The target is a DNA transformation protein from Alphaproteobacteria.

Target sequence: MSISDADIAFAKELFAPLGGVTHRKMFGGICLYRDGDIFALVSSEGQIYLKALGNVASTMADDGSSQFHNMPYWSLPDSALDDPEAACDLARISMASLS

Starting nanobody, numbered sequentially along its chain: QVQLQESGGGLVQAGGSLRLSCAASGNTSSIGIMGWYRQAPGKERELVASITRSGFAVYADSVKGRFTISRDNAKNTVYLQMNSLKPEDTAVYYCAALDRLSTGPFDIRRGEGLYWGQGTQVTVSS

The predicted pose of the binder on its target:
């Protein structure tokens, strides 16, 4: 099953405040980039995951986020889905864990 | 513009505690992430802890379990409770904040693109 255009639009609008957000379709879902660096993915079912490592990943897991297929992507909390400021702040923190 | 003012630093014996505060003033409505950084003599500035407006907090490995970051959004103030202090914690501690409306480069880990306070000295004696 492929990600819907509505799910793509939702995810791009949610993270638009970051600036410089682009996407690529990847077999069934999308990957999201900021200024050319991948920071998130959206599954074919529309679930949003943030790329995170280290203490950010462990904190997200402790707070109840699910991991995508043993990859370094952790589900965005449901509370952030209608709060672009919270979603973008969490994305900024998770991107910082990758450098 | 945003101004950040730290307070609460000082001299403390190893094993002791201090609480740092940082108040933001000016155009604070767009401040999202706030954090604490430190710089010991001869070392690069390092991230100690950061916190979002919603309260998601992350810590450096060296302070996890001993330091707690918190914030009061109504007062635009961030706090760092420092317990079980060690001589290695001796540094100038800087408050920093990220403006959500900035579209320029930023790097929270390295502190690029942030507003900065003047710093407060923390000295931990053995």
């Amino acid at each position: 099953m492929s990600i819907s255009d509505a799910d793509i639009a939702f995810a791009k609008e949610l993270f638009a405040p970051l600036g410089g957000v682009t996407h690529r379709k990847m077999f069934g879902g999308i990957c999201l980039y900021r200024d050319g660096d991948i920071f998130a993915l959206v599954s074919s079912e529309g679930q949003i995951y943030l790329k995170a490592l280290g203490n950010v990943a462990s904190t997200m897991a402790d707070d109840g986020s699910s991991q995508f297929h043993n990859m370094p992507y952790w589900s965005l909390p449901d509370s952030a889905l209608d709060d672009p400021e919270a979603a973008c702040d969490l994305a900024r923190i998770s991107m910082a864990s990758l450098s | 513009q945003v101004q950040l003012q730290e307070s609460g630093g000082g001299l403390v014996q190893a094993g002791g505690s201090l609480r740092l505060s940082c108040a933001a003033s000016g155009n604070t409505s767009s401040i999202g992430i706030m954090g604490w950084y430190r710089q010991a003599p001869g070392k690069e500035r390092e991230l100690v802890a950061s916190i979002t407006r919603s309260g998601f907090a992350v810590y450096a490995d060296s302070v996890k379990g001993r330091f707690t970051i918190s914030r009061d959004n109504a007062k635009n103030t961030v706090y760092l409770q420092m317990n079980s202090l060690k001589p290695e914690d001796t540094a100038v501690y800087y408050c920093a904040a990220l403006d959500r409306l900035s579209t320029g480069p930023f790097d929270i880990r390295r502190g690029e693109g942030l507003y900065w306070g003047q710093g407060t000295q923390v000295t931990v004696s053995s």

All structures and binding effects here are computed estimates that experiments would need to confirm.

## Round 1: T103R

T103, in the binder's CDR3 loop, only grazes target R34. In what direction, if any, would T103R move binding?

Prediction: No direction; it stays about level. The arginine reaches target G19, while binder I108 loses contact with target A96. The starting nanobody remains the working design.

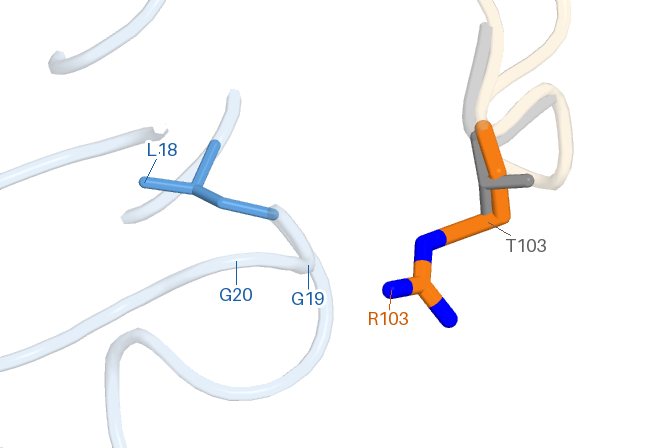
T103R near target L18, G19 and G20, with the old side chain gray, the new one orange and target residues blue. Throughout, dashed lines are the polar contacts of just the one model drawn; some don't hold up in repeat predictions, and the text doesn't count them.

## Round 2: D107Y

D107 in CDR3 brushes target S99. Is D107Y expected to strengthen or weaken binding?

Prediction: It weakens binding and is dropped. The tyrosine rests against S99 and binder R100 gains contact with target R92, but binder I33 and I108 lose R92, and F106 loses target R34. Replacing a small acid with a bulky ring may unsettle the loop.

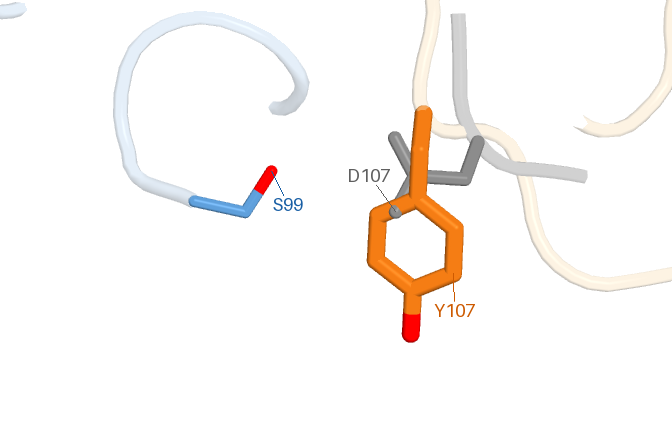
D107Y beside target S99.

## Round 3: V58T

V58, in the binder's CDR2 loop, sits against N55 and V56 on a target helix. Does V58T hurt binding?

Prediction: Yes, badly, and valine stays. The variant has no reliable placement on the target. Threonine is about the size of valine, so the likely problem is a polar hydroxyl where a methyl group meets a nonpolar surface.

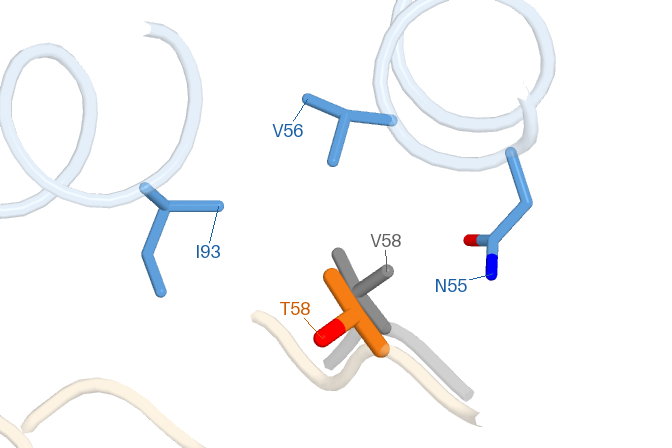
V58T with target N55, V56 and I93.

## Round 4: F56T

F56 in CDR2 nestles among the target's helical residues V56, T59, M60, L90 and I93. Which way, if any, would F56T move binding?

Prediction: Sharply downward, so it is discarded. No dependable bound arrangement emerges. A small, polar threonine probably cannot cover this largely hydrophobic patch.

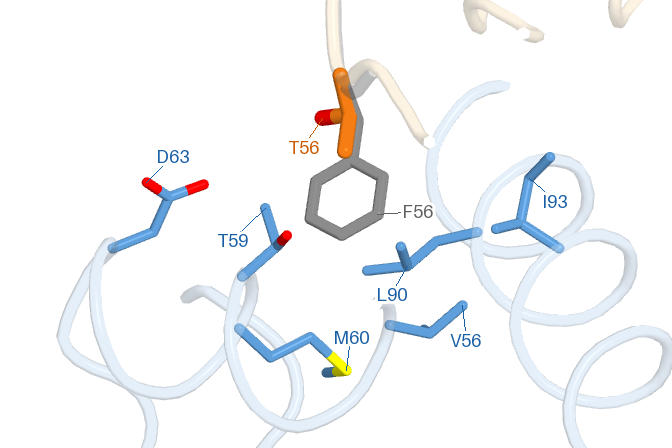
F56T, laid onto the earlier design's pose, with target V56, T59, M60, L90 and I93.

## Round 5: F56Y

F56Y adds a hydroxyl to the binder ring that contacts this same patch. Should it strengthen or weaken binding?

Prediction: It weakens binding greatly and is set aside. The binder's position becomes uncertain. The patch plausibly offers the hydroxyl too little room, or no hydrogen-bond partner to offset its burial.

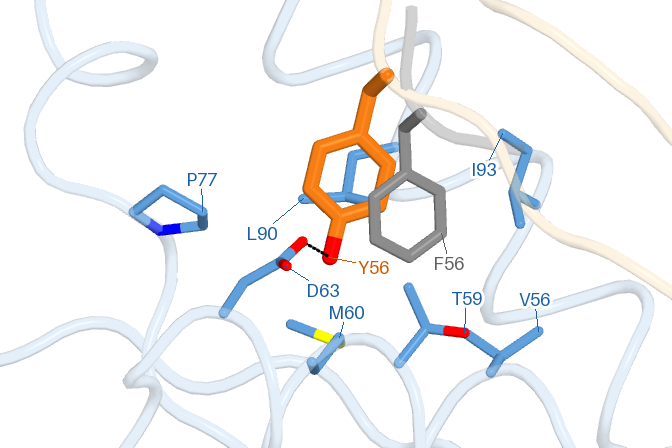
F56Y among target V56, T59, M60, D63, P77, L90 and I93.

## Round 6: L98I

L98 in CDR3 makes only glancing contact with target R92. Does L98I harm binding?

Prediction: Yes, it does, and leucine stays. Isoleucine still just skims R92, while binder R100 is no longer near that arginine and binder I108 loses target A96. Branching closer to the backbone may shift the loop.

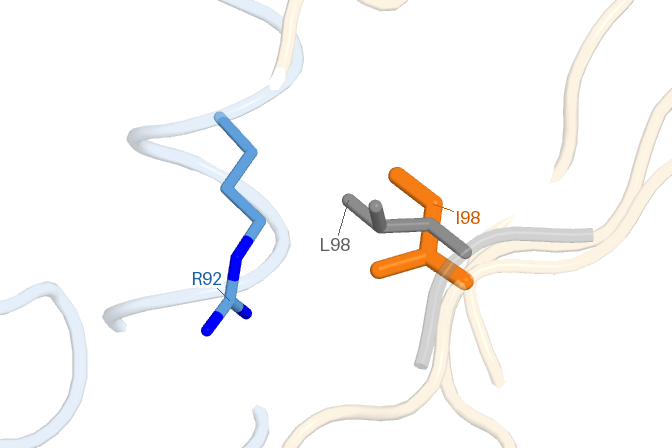
L98I beside target R92.

## Round 7: F56L

F56L puts a smaller hydrophobic side chain where binder F56 meets target V56, T59, M60, L90 and I93. In what direction, if any, would binding move?

Prediction: Steeply downward, and phenylalanine is retained. The complex cannot be modelled with confidence. Hydrophobicity alone seems insufficient without the ring's size and flat shape.

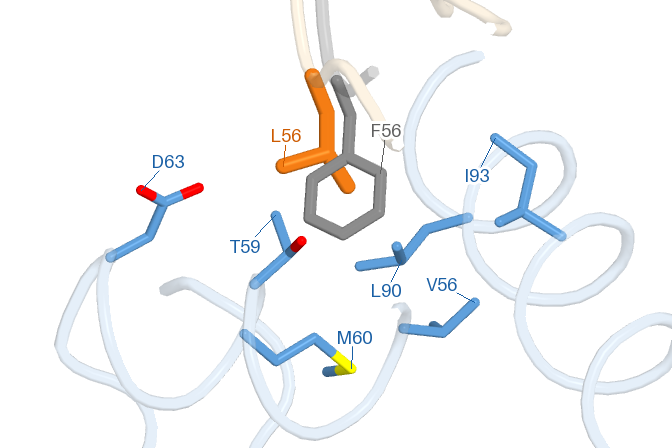
F56L with target V56, T59, M60, L90 and I93.

## Round 8: V58I

Binder V58 touches target N55 and V56, and V58I lengthens it by one carbon. Is this expected to strengthen or weaken binding?

Prediction: Neither; binding stays about the same. Isoleucine keeps target V56 but loses N55, and binder D61 loses its hydrogen bond to N55. A slightly larger aliphatic group appears tolerable, but the working design keeps valine.

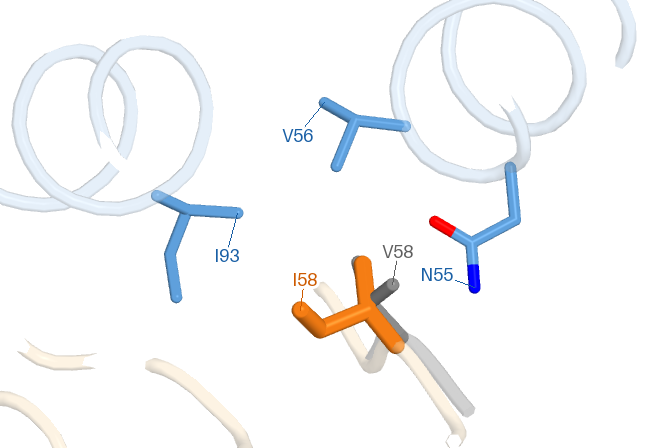
V58I with target N55, V56 and I93.

## Round 9: V58Y

V58Y places an aromatic ring where the binder's valine meets target N55 and V56. Does it hurt binding?

Prediction: Yes, severely, and it is dropped. No convincing binding geometry is found. Tyrosine is probably too bulky, and perhaps too polar, for a site that accepts valine and isoleucine.

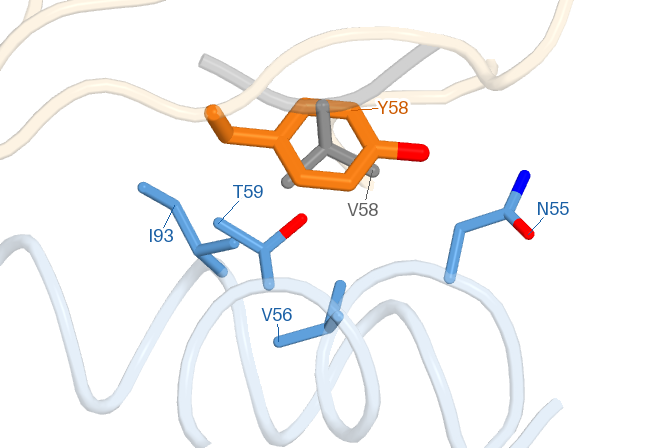
V58Y with target N55, V56, T59 and I93.

## Round 10: F106M

F106 in CDR3 lies against target R34 and R92. Which way, if any, would F106M shift binding?

Prediction: Neither way to speak of, so F106 stays. Methionine finds no consistent partner on the target, and binder I108 loses target A96. The contacts do not explain why these losses cost so little.

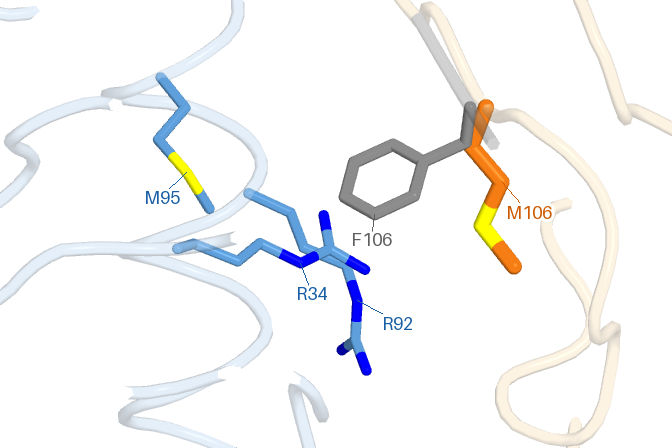
F106M with target R34, R92 and M95.

## Round 11: R109K

R109 in CDR3 touches S99 at the end of the target chain. Should R109K strengthen or weaken binding?

Prediction: It strengthens binding and enters the working design. Lysine keeps both the positive charge and the S99 contact, so the source of the gain is unclear.

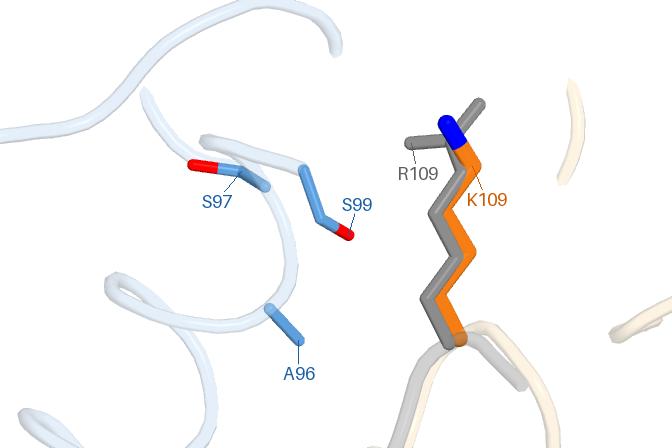
R109K near target A96, S97 and S99.

## Round 12: I108L

In the new working design, I108 in CDR3 contacts R92 and A96 on a target helix. Does I108L hurt binding?

Prediction: No, it helps, and it is carried forward with R109K. Leucine touches target R92, I93 and A96. Binder T52 also picks up I93, and framework K64 gains a hydrogen bond to target N55. Leucine's shape may seat the binder better along the helix.

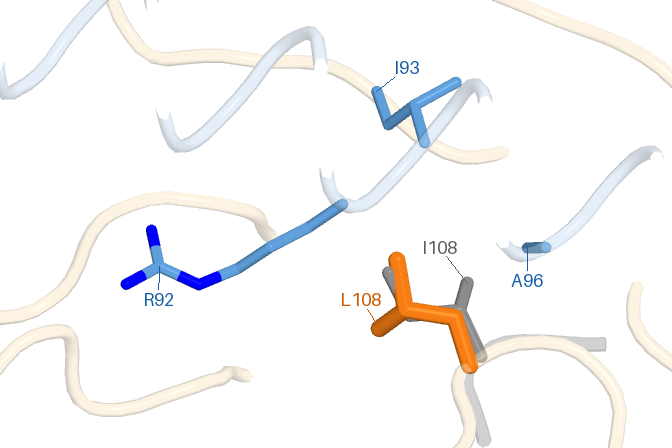
I108L with target R92, I93 and A96.

## Round 13: R100P

R100 in CDR3 forms salt bridges with target E85 and D89, while lying near the like-charged target R92. In what direction, if any, would R100P move binding?

Prediction: Downward, so arginine stays. Proline only brushes R92. Binder R53 gains a salt bridge to E85, but this apparently cannot replace those lost, and proline may also constrain the loop unfavorably.

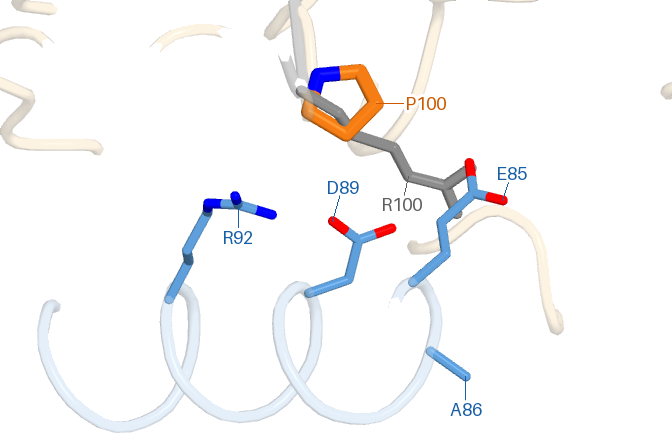
R100P with target E85, A86, D89 and R92.

## Round 14: F56I

F56I swaps the binder ring contacting target V56, T59, M60, L90 and I93 for a branched aliphatic group. Is it expected to strengthen or weaken binding?

Prediction: It weakens binding greatly and is discarded. Isoleucine reaches only L90. Binder I33 loses target I93, and binder V58 and D61 lose target N55, suggesting that an underfilled patch loosens the surrounding interface.

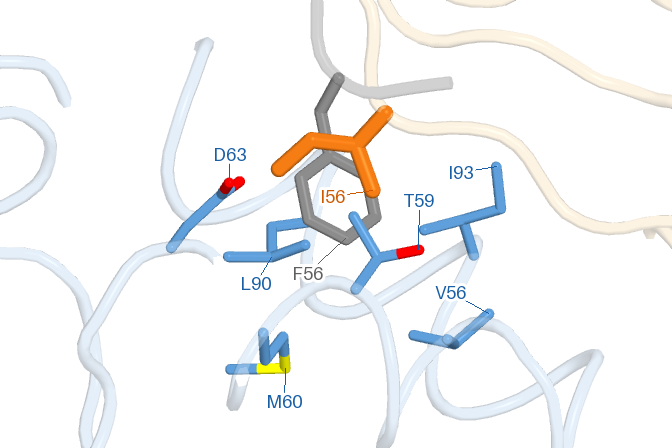
F56I with target V56, T59, M60, L90 and I93.

## Round 15: Y59L

Y59 in CDR2 makes a backbone hydrogen bond to target N55. Does Y59L harm binding?

Prediction: No, binding is essentially unchanged, and the working design keeps tyrosine. The hydrogen bond survives, presumably because it does not rely on the side chain. Binder L98 also gains contact with target R92.

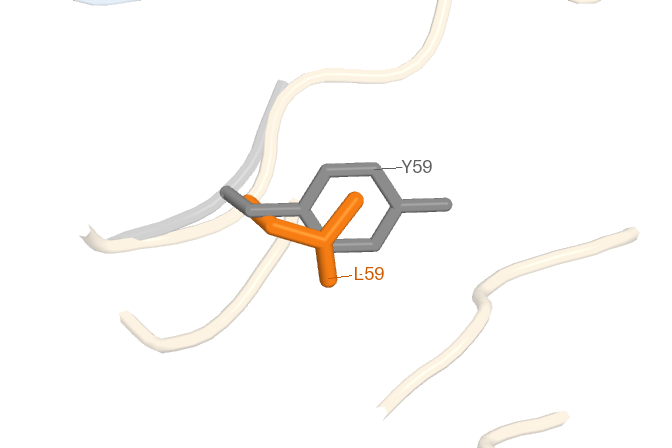
Y59L, with no target residue close enough to be drawn.

## Round 16: F106Y

F106Y adds a hydroxyl to the CDR3 ring touching target R34 and R92. Which way, if any, would it move binding?

Prediction: Upward, and the mutation joins the working design. Tyrosine keeps R92 but loses R34. Its ring may suit the arginine or the nearby solvent better, though the contacts alone do not account for the gain.

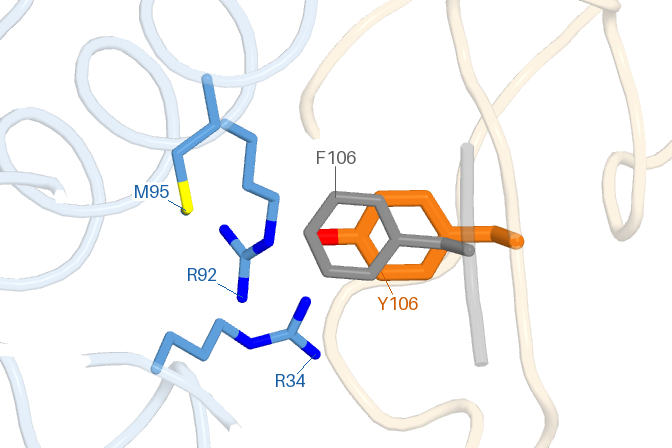
F106Y with target R34, R92 and M95.

## The resulting design

The best design overall carries F106Y/I108L/R109K. It is predicted to bind far better than the starting nanobody, with a confidently modelled interface.

Final sequence: QVQLQESGGGLVQAGGSLRLSCAASGNTSSIGIMGWYRQAPGKERELVASITRSGFAVYADSVKGRFTISRDNAKNTVYLQMNSLKPEDTAVYYCAALDRLSTGPYDLKRGEGLYWGQGTQVTVSS

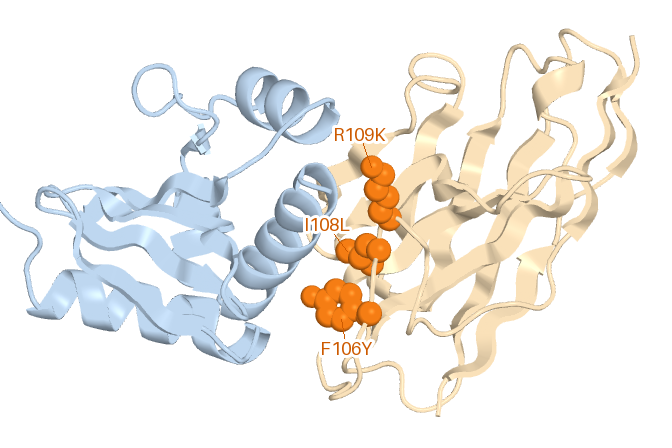
The whole final complex, with the target pale blue, the binder pale orange and the F106Y/I108L/R109K side chains as orange spheres.

## What this target wants

The predictions favor a hydrophobic anchor in CDR2. Binder F56 covers target V56, T59, M60, L90 and I93, and no replacement tried comes close. Beside it, position 58 prefers a compact nonpolar side chain, valine or isoleucine. Binder D61 and the backbone at 59 hydrogen-bond to target N55, and 59 accepts tyrosine or leucine.

Along the target helix running from E85 to A96, the predictions favor arginine at binder position 100, paired with E85 and D89. Binder I33 and T52 also contact this helix, but remain untested. The computed gains all come from conservative CDR3 mutations: tyrosine at 106 against target R92, leucine at 108 against R92 and I93, and lysine at 109, which has no steady contact in the final model.

Above all, the predictions argue against shrinking F56 or giving it a hydroxyl, and against threonine or tyrosine at 58. They also disfavor isoleucine at binder position 98, proline at 100 and tyrosine at 107.